# Shaping a nanobody against the ParE surface

The surface this nanobody covers is a stretch of helices beside a strand, where hydrophobic side chains lie among charged ones. It belongs to the plasmid stabilization system protein ParE from Hyphomicrobiales, possibly one domain of it.

Target sequence: MAVTVVYKRAAEAEITDIVEYHEAQRPGVGVAFLDELRRIEAHLQQNPALYHEVMPGIRRAPLRRFPYGVFYLIENGQVVVLACFHLRRAPRPHMELKAR

Starting nanobody: QVQLVESGGGSVQAGGSLRLSCAASGQASSLRYQGWFRQAPGKEREGVAALDWSGGTTYYADSVKGRFTVSLDNAKNTVYLQMNSLKPEDTALYYCAAGRLGVEDVLESGSYAYWGQGTQVTVSA

The predicted pose of the binder on its target:
């Protein structure tokens, strides 16, 4: 059975905002962002531990063409995406991410 | 931006059938999940059925299993809810919802970013 990738509500909201922002600037850019996100999902389904931990229990997958990182953990045999943050913005506390 | 428009609501006697349509427009080609929700007067909105566009997997609330069927027309970006053997307790405002990402519970309303305005279904005894 393939590893499932699921998104917390806060992560889904962040990604929706990113997509809508980029589509408003230039049609097609938000779709390109989603294509990279789906590529990361495919990698994680093959190897959930592919990306190294950046905080205890939390790993970060950087997008290649966008300055964002996908923050996730591995729980009960699935990948749980906690956040998608712009990489040049202030870091978020570990406990805030875990509370999600 | 994604817009969802429901249609096909109406009044029907118990035992009858209706088919609801949800047409998606805008940046709809990147949608991954579509859900049908309903809200009866004085009750909370509840998930009825959902569909994963990529795999065709369908999900149903226990109260509608065997009576309701979701289907997808990719060419029209339209999802249908076929409602058979309707009962008075199916009376509600029915909403189409859609999302781009996999979530823990596809029948949970908070899992969806885009929503239609709803179409009324009334089932008389």

All structures and changes in binding here come from computation, not experiment. Residues are numbered sequentially along each chain, not by an antibody scheme. Every replacement is in the binder, and each candidate is built from and compared with the current lead, initially the starting nanobody.

## p.Gln27Lys + p.Leu101Trp + p.Gly102Ala + p.Tyr114Arg

Problem: What follows from one replacement in CDR1 and three in CDR3?

Solution: The candidate is far less likely to bind, by the model, and is dropped. Originally, Gln27 rests on target Glu23, Leu101 on Tyr7, Glu12 and Ile15, while Gly102 and Tyr114 hydrogen-bond to target Tyr7 and Glu20. No reliable pose emerges, so the cause stays open.

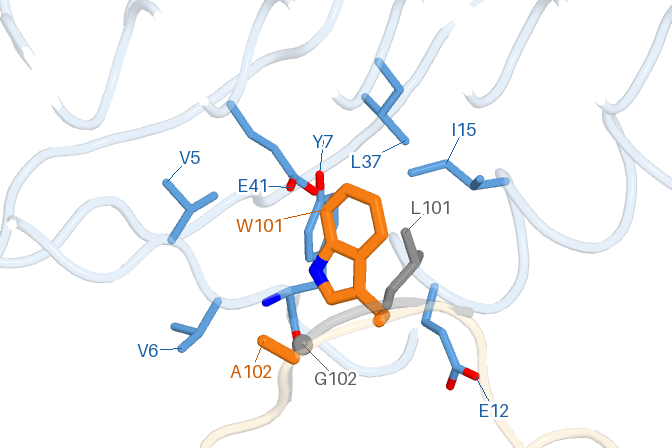
p.Leu101Trp + p.Gly102Ala laid onto the earlier pose near target Tyr7, Glu12 and Ile15, with old side chains gray, new ones orange and target residues blue. The close-ups each come from a single predicted structure, whose polar contacts are dashed; only those that persist from model to model count as bonds in the text.

## p.Arg100Leu

Problem: Can leucine stand in for this CDR3 arginine?

Solution: Predicted affinity is higher, and this becomes the current lead. The salt bridge to target Glu20 goes, but leucine keeps the Leu34 contact and the backbone hydrogen bond to Arg38, and adds packing against Thr16 and Val19. This largely nonpolar helical patch seems to suit a hydrocarbon side chain.

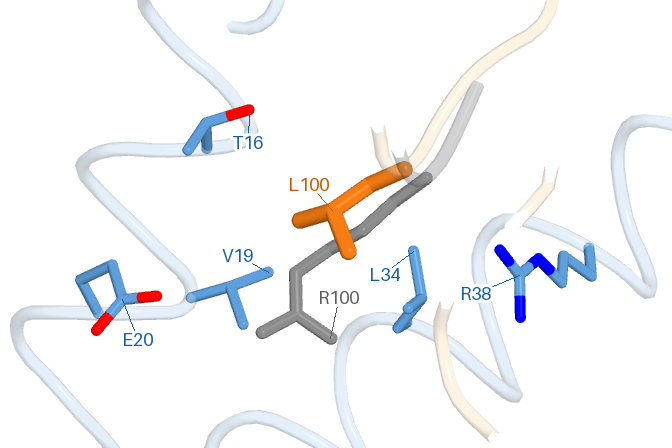
p.Arg100Leu among target Thr16, Val19, Glu20, Leu34 and Arg38.

## p.Ser30Asp + p.Leu101Ile + p.Gly102Arg + p.Ala113Asp

Problem: How do three new charges and an isoleucine fare across CDR1 and CDR3?

Solution: They are expected to reduce affinity sharply and are discarded. In the lead, Ser30 and Gly102 bond through their backbones to target Arg38 and Tyr7, Leu101 packs around Ile15, and Ala113 touches Thr16. The candidate cannot be placed confidently, and no single replacement can be blamed.

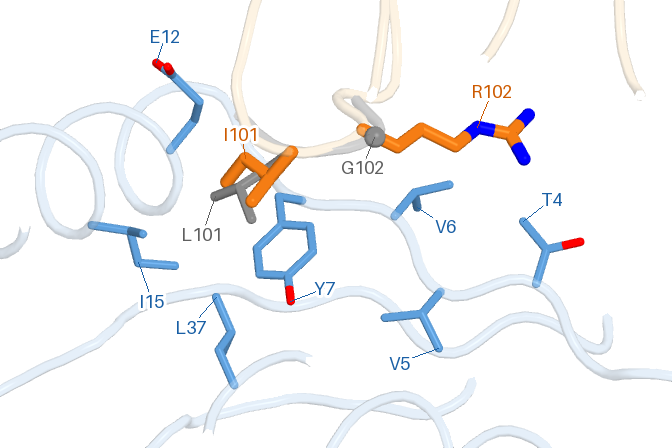
p.Leu101Ile + p.Gly102Arg near target Val5, Tyr7, Glu12 and Ile15.

## p.Leu101Asn

Problem: What if this CDR3 leucine becomes a polar residue of similar size?

Solution: The candidate is far more likely to bind, by the model, and takes the lead. Leucine only packed against target Tyr7, Glu12 and Ile15. Asparagine stays against Tyr7, hydrogen-bonds to Glu12 through backbone and side chain, and also bonds to Arg38. Binder Leu100 gains a backbone bond to Glu12 too. The amide probably satisfies polar groups that leucine could only cover.

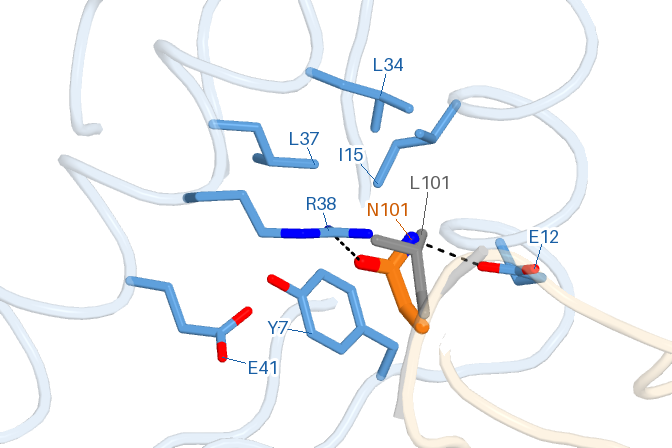
p.Leu101Asn with target Tyr7, Glu12, Ile15 and Arg38.

## p.Ala28Val + p.Ser30Ile + p.Gly102Pro + p.Glu108Asp

Problem: What do a greasier CDR1, a CDR3 proline and a shorter acid achieve?

Solution: Together they are expected to enhance affinity, and all four are carried forward. Ile30 adds packing on target Leu34, and Pro102 on Tyr7, both keeping their backbone bonds. Asp108 forms a salt bridge with target Arg9, which the lead's glutamate only grazed. Position 28 makes no lasting contact either way, and Asn101 loses its Arg38 bond. The credit cannot be divided.

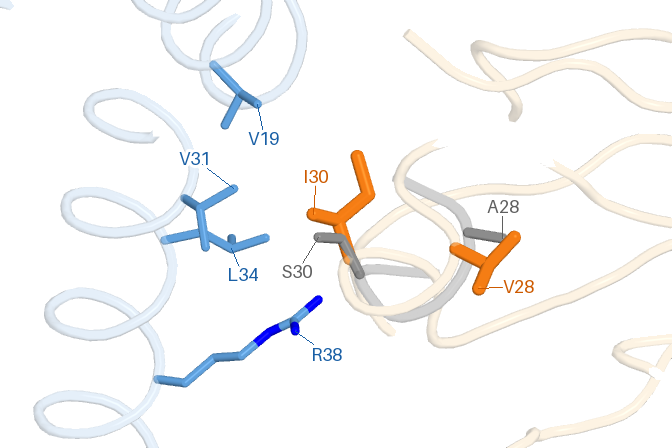
p.Ala28Val + p.Ser30Ile near target Val19, Val31, Leu34 and Arg38.

## p.Arg32Lys + p.Leu100Glu + p.Glu104Pro + p.Tyr114Lys

Problem: What happens when charges are rearranged across CDR1 and CDR3?

Solution: Predicted affinity is much lower, with no dependable pose, and the lead stands. Arg32 had paired with target Glu41, and Tyr114 with Glu20. Glu100 would put charge on a nonpolar patch, while Pro104 lacks both the acid that met target Lys8 and a backbone NH for pairing with Tyr7. Any of these might contribute.

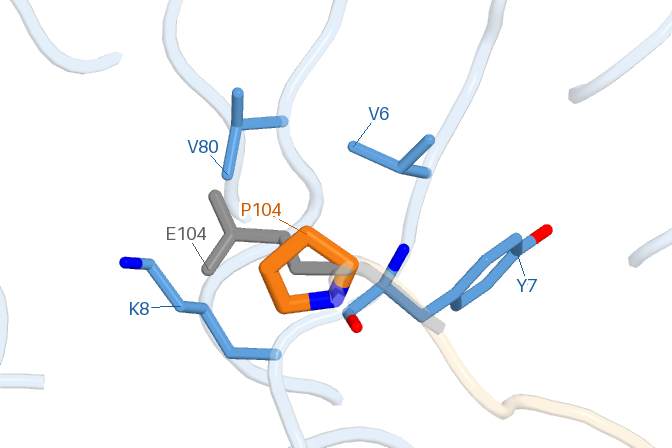
p.Glu104Pro laid onto the earlier pose beside target Val6, Tyr7, Lys8 and Val80.

## p.Arg32Phe + p.Ser111Ala

Problem: How does an aromatic ring in CDR1 fare alongside a CDR3 alanine?

Solution: The pair is expected to reduce affinity and is not kept. Phe32 gives up the salt bridge to target Glu41 and finds no stable contact. Ile30 loses its bond to target Arg38, though Asn101 regains one. Position 111 only skims target Arg9 and Glu12 either way, making the lost charge pair the likelier cause.

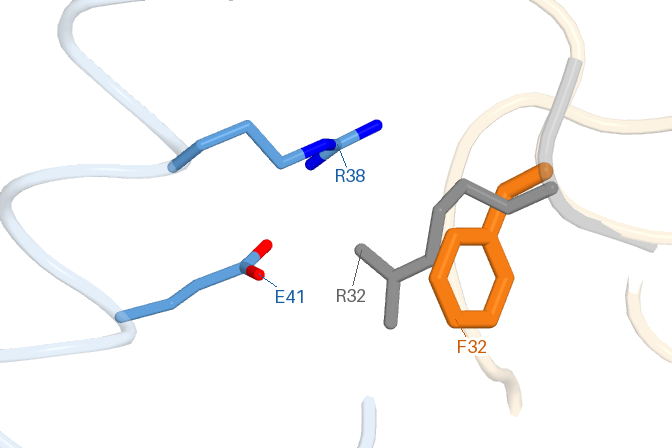
p.Arg32Phe near target Arg38 and Glu41.

## p.Ile30Trp + p.Asn101Phe + p.Pro102Ile + p.Glu104Gln

Problem: What comes of bulkier CDR1 and CDR3 side chains plus a neutralized acid?

Solution: By the model, binding is far less likely, so the lead stays. Trp30 spreads across target Val19, Glu20, Glu23, Val31 and Leu34, and Phe101 reaches Leu37. Yet position 101's bonds to target Glu12 vanish, Ile102 stops packing on Tyr7, the salt bridge from position 104 to Lys8 becomes a hydrogen bond, and Gln27 leaves Glu23. Wider packing apparently fails to compensate.

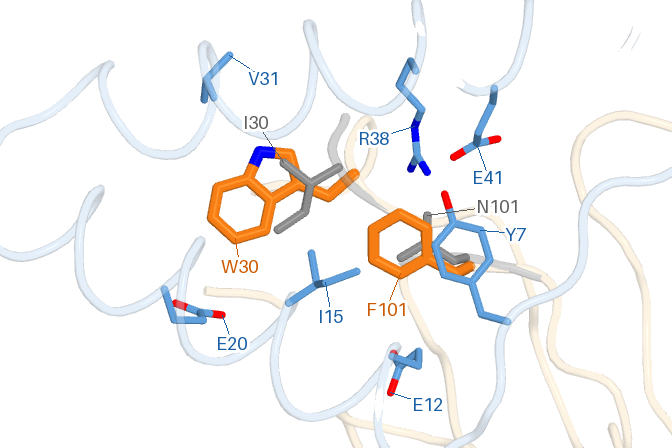
p.Ile30Trp + p.Asn101Phe among target Tyr7, Glu12, Ile15, Glu20 and Val31.

## p.Leu100Gly + p.Asn101Ile

Problem: Can these CDR3 neighbours become glycine and isoleucine?

Solution: Predicted affinity is far lower, and both are dropped. No trustworthy pose is found, but glycine has no side chain to cover target Ile15, Thr16 and Val19, and isoleucine has no amide for Glu12.

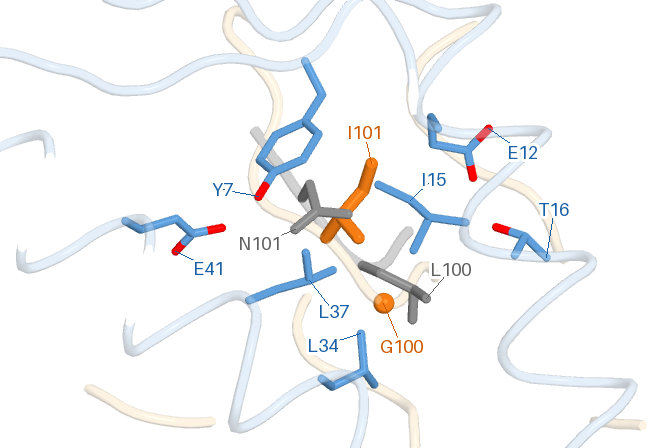
p.Leu100Gly + p.Asn101Ile near target Tyr7, Glu12, Ile15 and Thr16.

## p.Asn101Leu

Problem: How does the original CDR3 leucine do in the current lead?

Solution: It is expected to reduce affinity greatly, so asparagine remains. Leucine packs on target Tyr7, Glu12 and Ile15 without bonding to Glu12. Backbone bonds from binder Gln1, Leu100 and Glu104 to target Glu20, Glu12 and Tyr7, respectively, also disappear, suggesting that asparagine helps seat the whole loop.

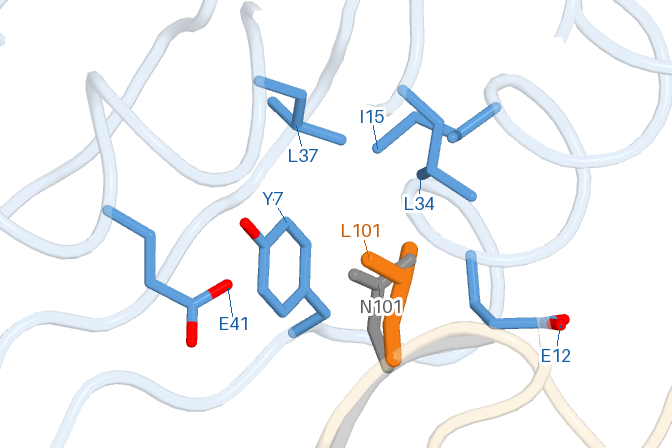
p.Asn101Leu beside target Tyr7, Glu12 and Ile15.

## p.Arg32Pro + p.Leu100Phe + p.Asp108Arg + p.Ser111Arg

Problem: What do a CDR1 proline, and a ring and two arginines in CDR3, bring?

Solution: This candidate is much less likely to bind, by the model, and is set aside without a credible pose. Pro32 cannot keep the salt bridge to target Glu41, and Phe100 may crowd leucine's site. Both new arginines would sit near target Arg9, formerly Asp108's partner, so repulsion is plausible.

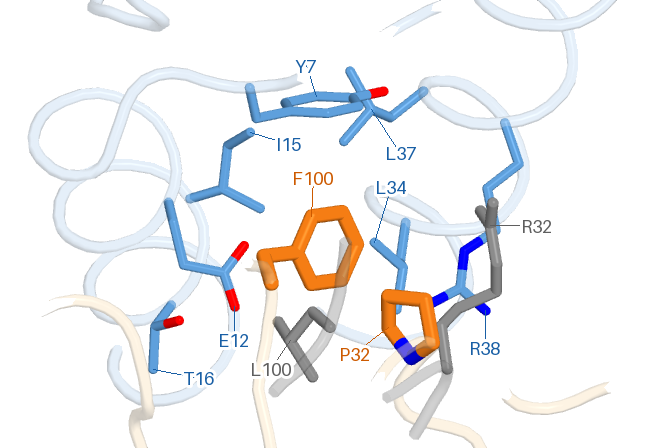
p.Arg32Pro + p.Leu100Phe laid onto the earlier pose near target Ile15, Thr16, Leu34 and Arg38.

## p.Asn101Phe

Problem: What does phenylalanine alone do at this CDR3 position?

Solution: Predicted affinity is much lower, and the lead holds. The ring contacts target Tyr7, Ile15, Leu34 and Leu37, but the Glu12 bonds go, along with the same backbone bonds lost with leucine. Nearby hydrophobic residues seem a poor substitute for that polar anchor.

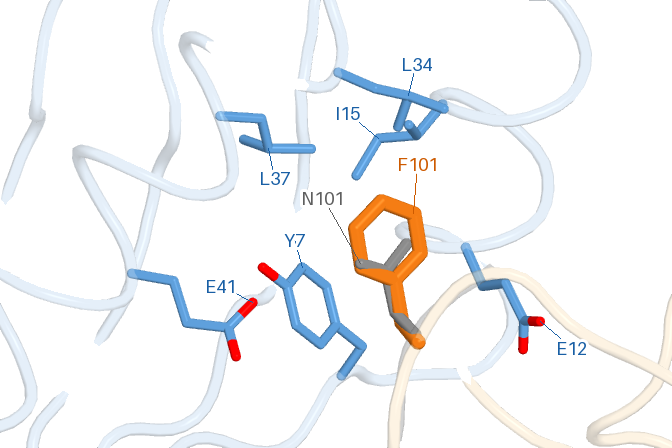
p.Asn101Phe among target Tyr7, Glu12, Ile15, Leu34 and Leu37.

## p.Asn101Met

Problem: And flexible methionine in the same place?

Solution: It is expected to reduce affinity and is not adopted. Methionine packs on target Tyr7, Glu12, Ile15 and Leu37 but makes no hydrogen bond to Glu12. Binder Leu100 and Glu104 keep their backbone bonds, which may explain why it costs less than leucine or phenylalanine.

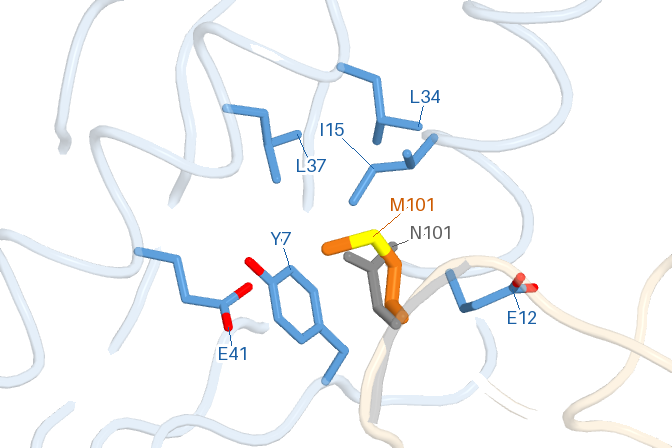
p.Asn101Met beside target Tyr7, Glu12, Ile15 and Leu37.

## p.Ile30Ser + p.Asn101Gly + p.Pro102Asn + p.Ser111Tyr

Problem: What if asparagine shifts one place along CDR3, with a CDR1 serine and a CDR3 tyrosine?

Solution: The model makes binding far less likely, and nothing is retained. The pose is uncertain. Gone are the side chains at 30, 101 and 102 that met target Leu34, Glu12 and Tyr7, while bulk arrives at the barely engaged position 111. Their effects cannot be separated.

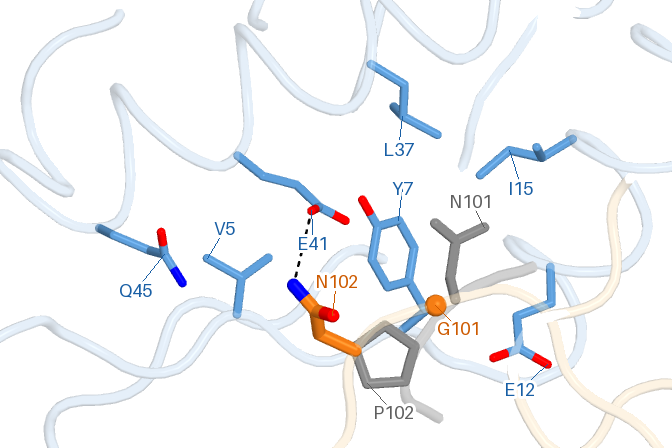
p.Asn101Gly + p.Pro102Asn near target Val5, Tyr7 and Glu12.

## p.Gly99Lys + p.Pro102Leu

Problem: How does CDR3 take two larger side chains?

Solution: Predicted affinity is lower, leaving the lead unchanged. Lys99, like glycine, only brushes target Glu12. Leu102 keeps the backbone bond to target Tyr7 but loses proline's packing, and Glu104 loses its hold on Val6 and Tyr7. Weaker strand pairing may outweigh new contacts such as Ile30 against target Val19.

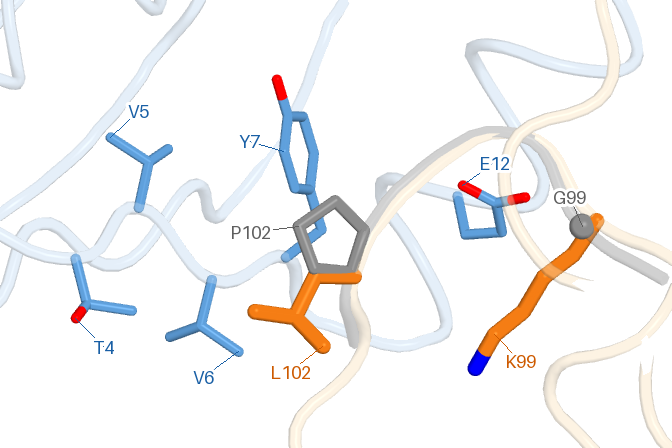
p.Gly99Lys + p.Pro102Leu near target Val6, Tyr7 and Glu12.

## p.Tyr114Leu

Problem: Can leucine take over from this CDR3 tyrosine?

Solution: The replacement is expected to reduce affinity steeply, so tyrosine stays. Its ring lies on target Thr16 and Glu20, and it hydrogen-bonds to Glu20. Leucine scarcely reaches either, and framework Gln1 loses its Glu20 bond. Both reach and the hydroxyl probably matter.

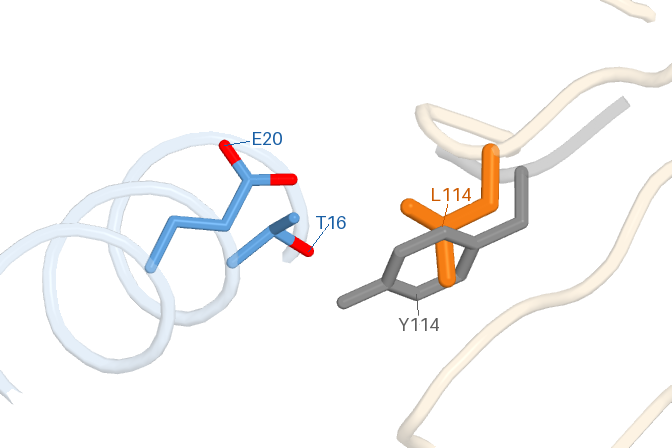
p.Tyr114Leu beside target Thr16 and Glu20.

## p.Ile30Leu + p.Arg32Gln + p.Asp108Ser + p.Gly110Leu

Problem: What results from two leucines and two neutralized charges in CDR1 and CDR3?

Solution: Predicted affinity is far lower, and the candidate is dropped. With no convincing pose, the lost salt bridges to target Glu41 and Arg9 are only suspects. Leu30 also reshapes the side chain that met target Leu34, and Leu110 adds bulk near Arg9.

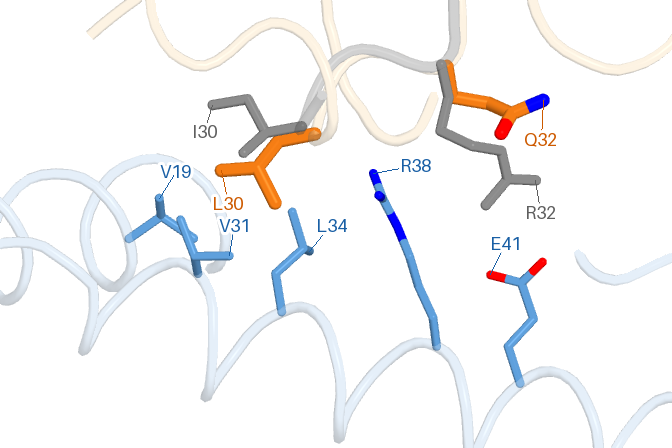
p.Ile30Leu + p.Arg32Gln near target Leu34, Arg38 and Glu41.

## p.Pro102Arg + p.Ala113Gly

Problem: What about lengthening one CDR3 side chain and removing another?

Solution: This candidate is more likely to bind, by the model, and becomes the current lead. Arg102 keeps the backbone bond to target Tyr7 and trades packing there for Thr4. Gly113 largely gives up alanine's contact with target Thr16, and Gln1 loses its Glu20 bond. These contacts do not clearly explain the gain. Arg102 also appeared in an earlier, much poorer candidate, so a combination's result need not apply to each member.

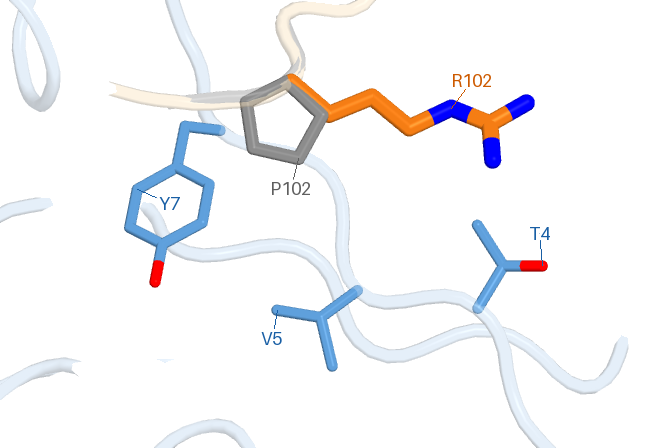
p.Pro102Arg beside target Thr4, Val5 and Tyr7.

## The resulting design

That last candidate is the best overall, with a confidently modelled interface and much higher predicted affinity than the start. It carries p.Ala28Val + p.Ser30Ile + p.Arg100Leu + p.Leu101Asn + p.Gly102Arg + p.Glu108Asp + p.Ala113Gly.

Final sequence: QVQLVESGGGSVQAGGSLRLSCAASGQVSILRYQGWFRQAPGKEREGVAALDWSGGTTYYADSVKGRFTVSLDNAKNTVYLQMNSLKPEDTALYYCAAGLNRVEDVLDSGSYGYWGQGTQVTVSA

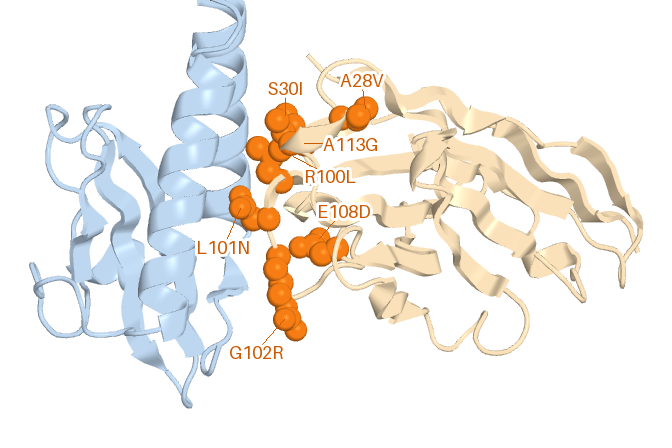
The whole final complex, target pale blue and binder pale orange, with side chains that differ from the start as orange spheres.

## What this target wants

The predictions favor a CDR3 with leucine at 100, covering target Ile15, Thr16, Val19 and Leu34, and asparagine at 101, hydrogen-bonding to Glu12. They also favor tyrosine at 114 against target Thr16 and Glu20. These three preferences rest on single replacements.

Combined replacements point, less firmly, to backbone pairing from binder positions 102 and 104 to target Tyr7, with proline or arginine accepted at 102. They also support isoleucine at 30 on target Leu34, and complementary charges: binder Arg32 for target Glu41, Glu104 for Lys8 and Asp108 for Arg9.

The predictions disfavor hydrophobic side chains at 101, however well they pack, leucine at 114, and combinations that remove those salt bridges or disturb the strand pairing.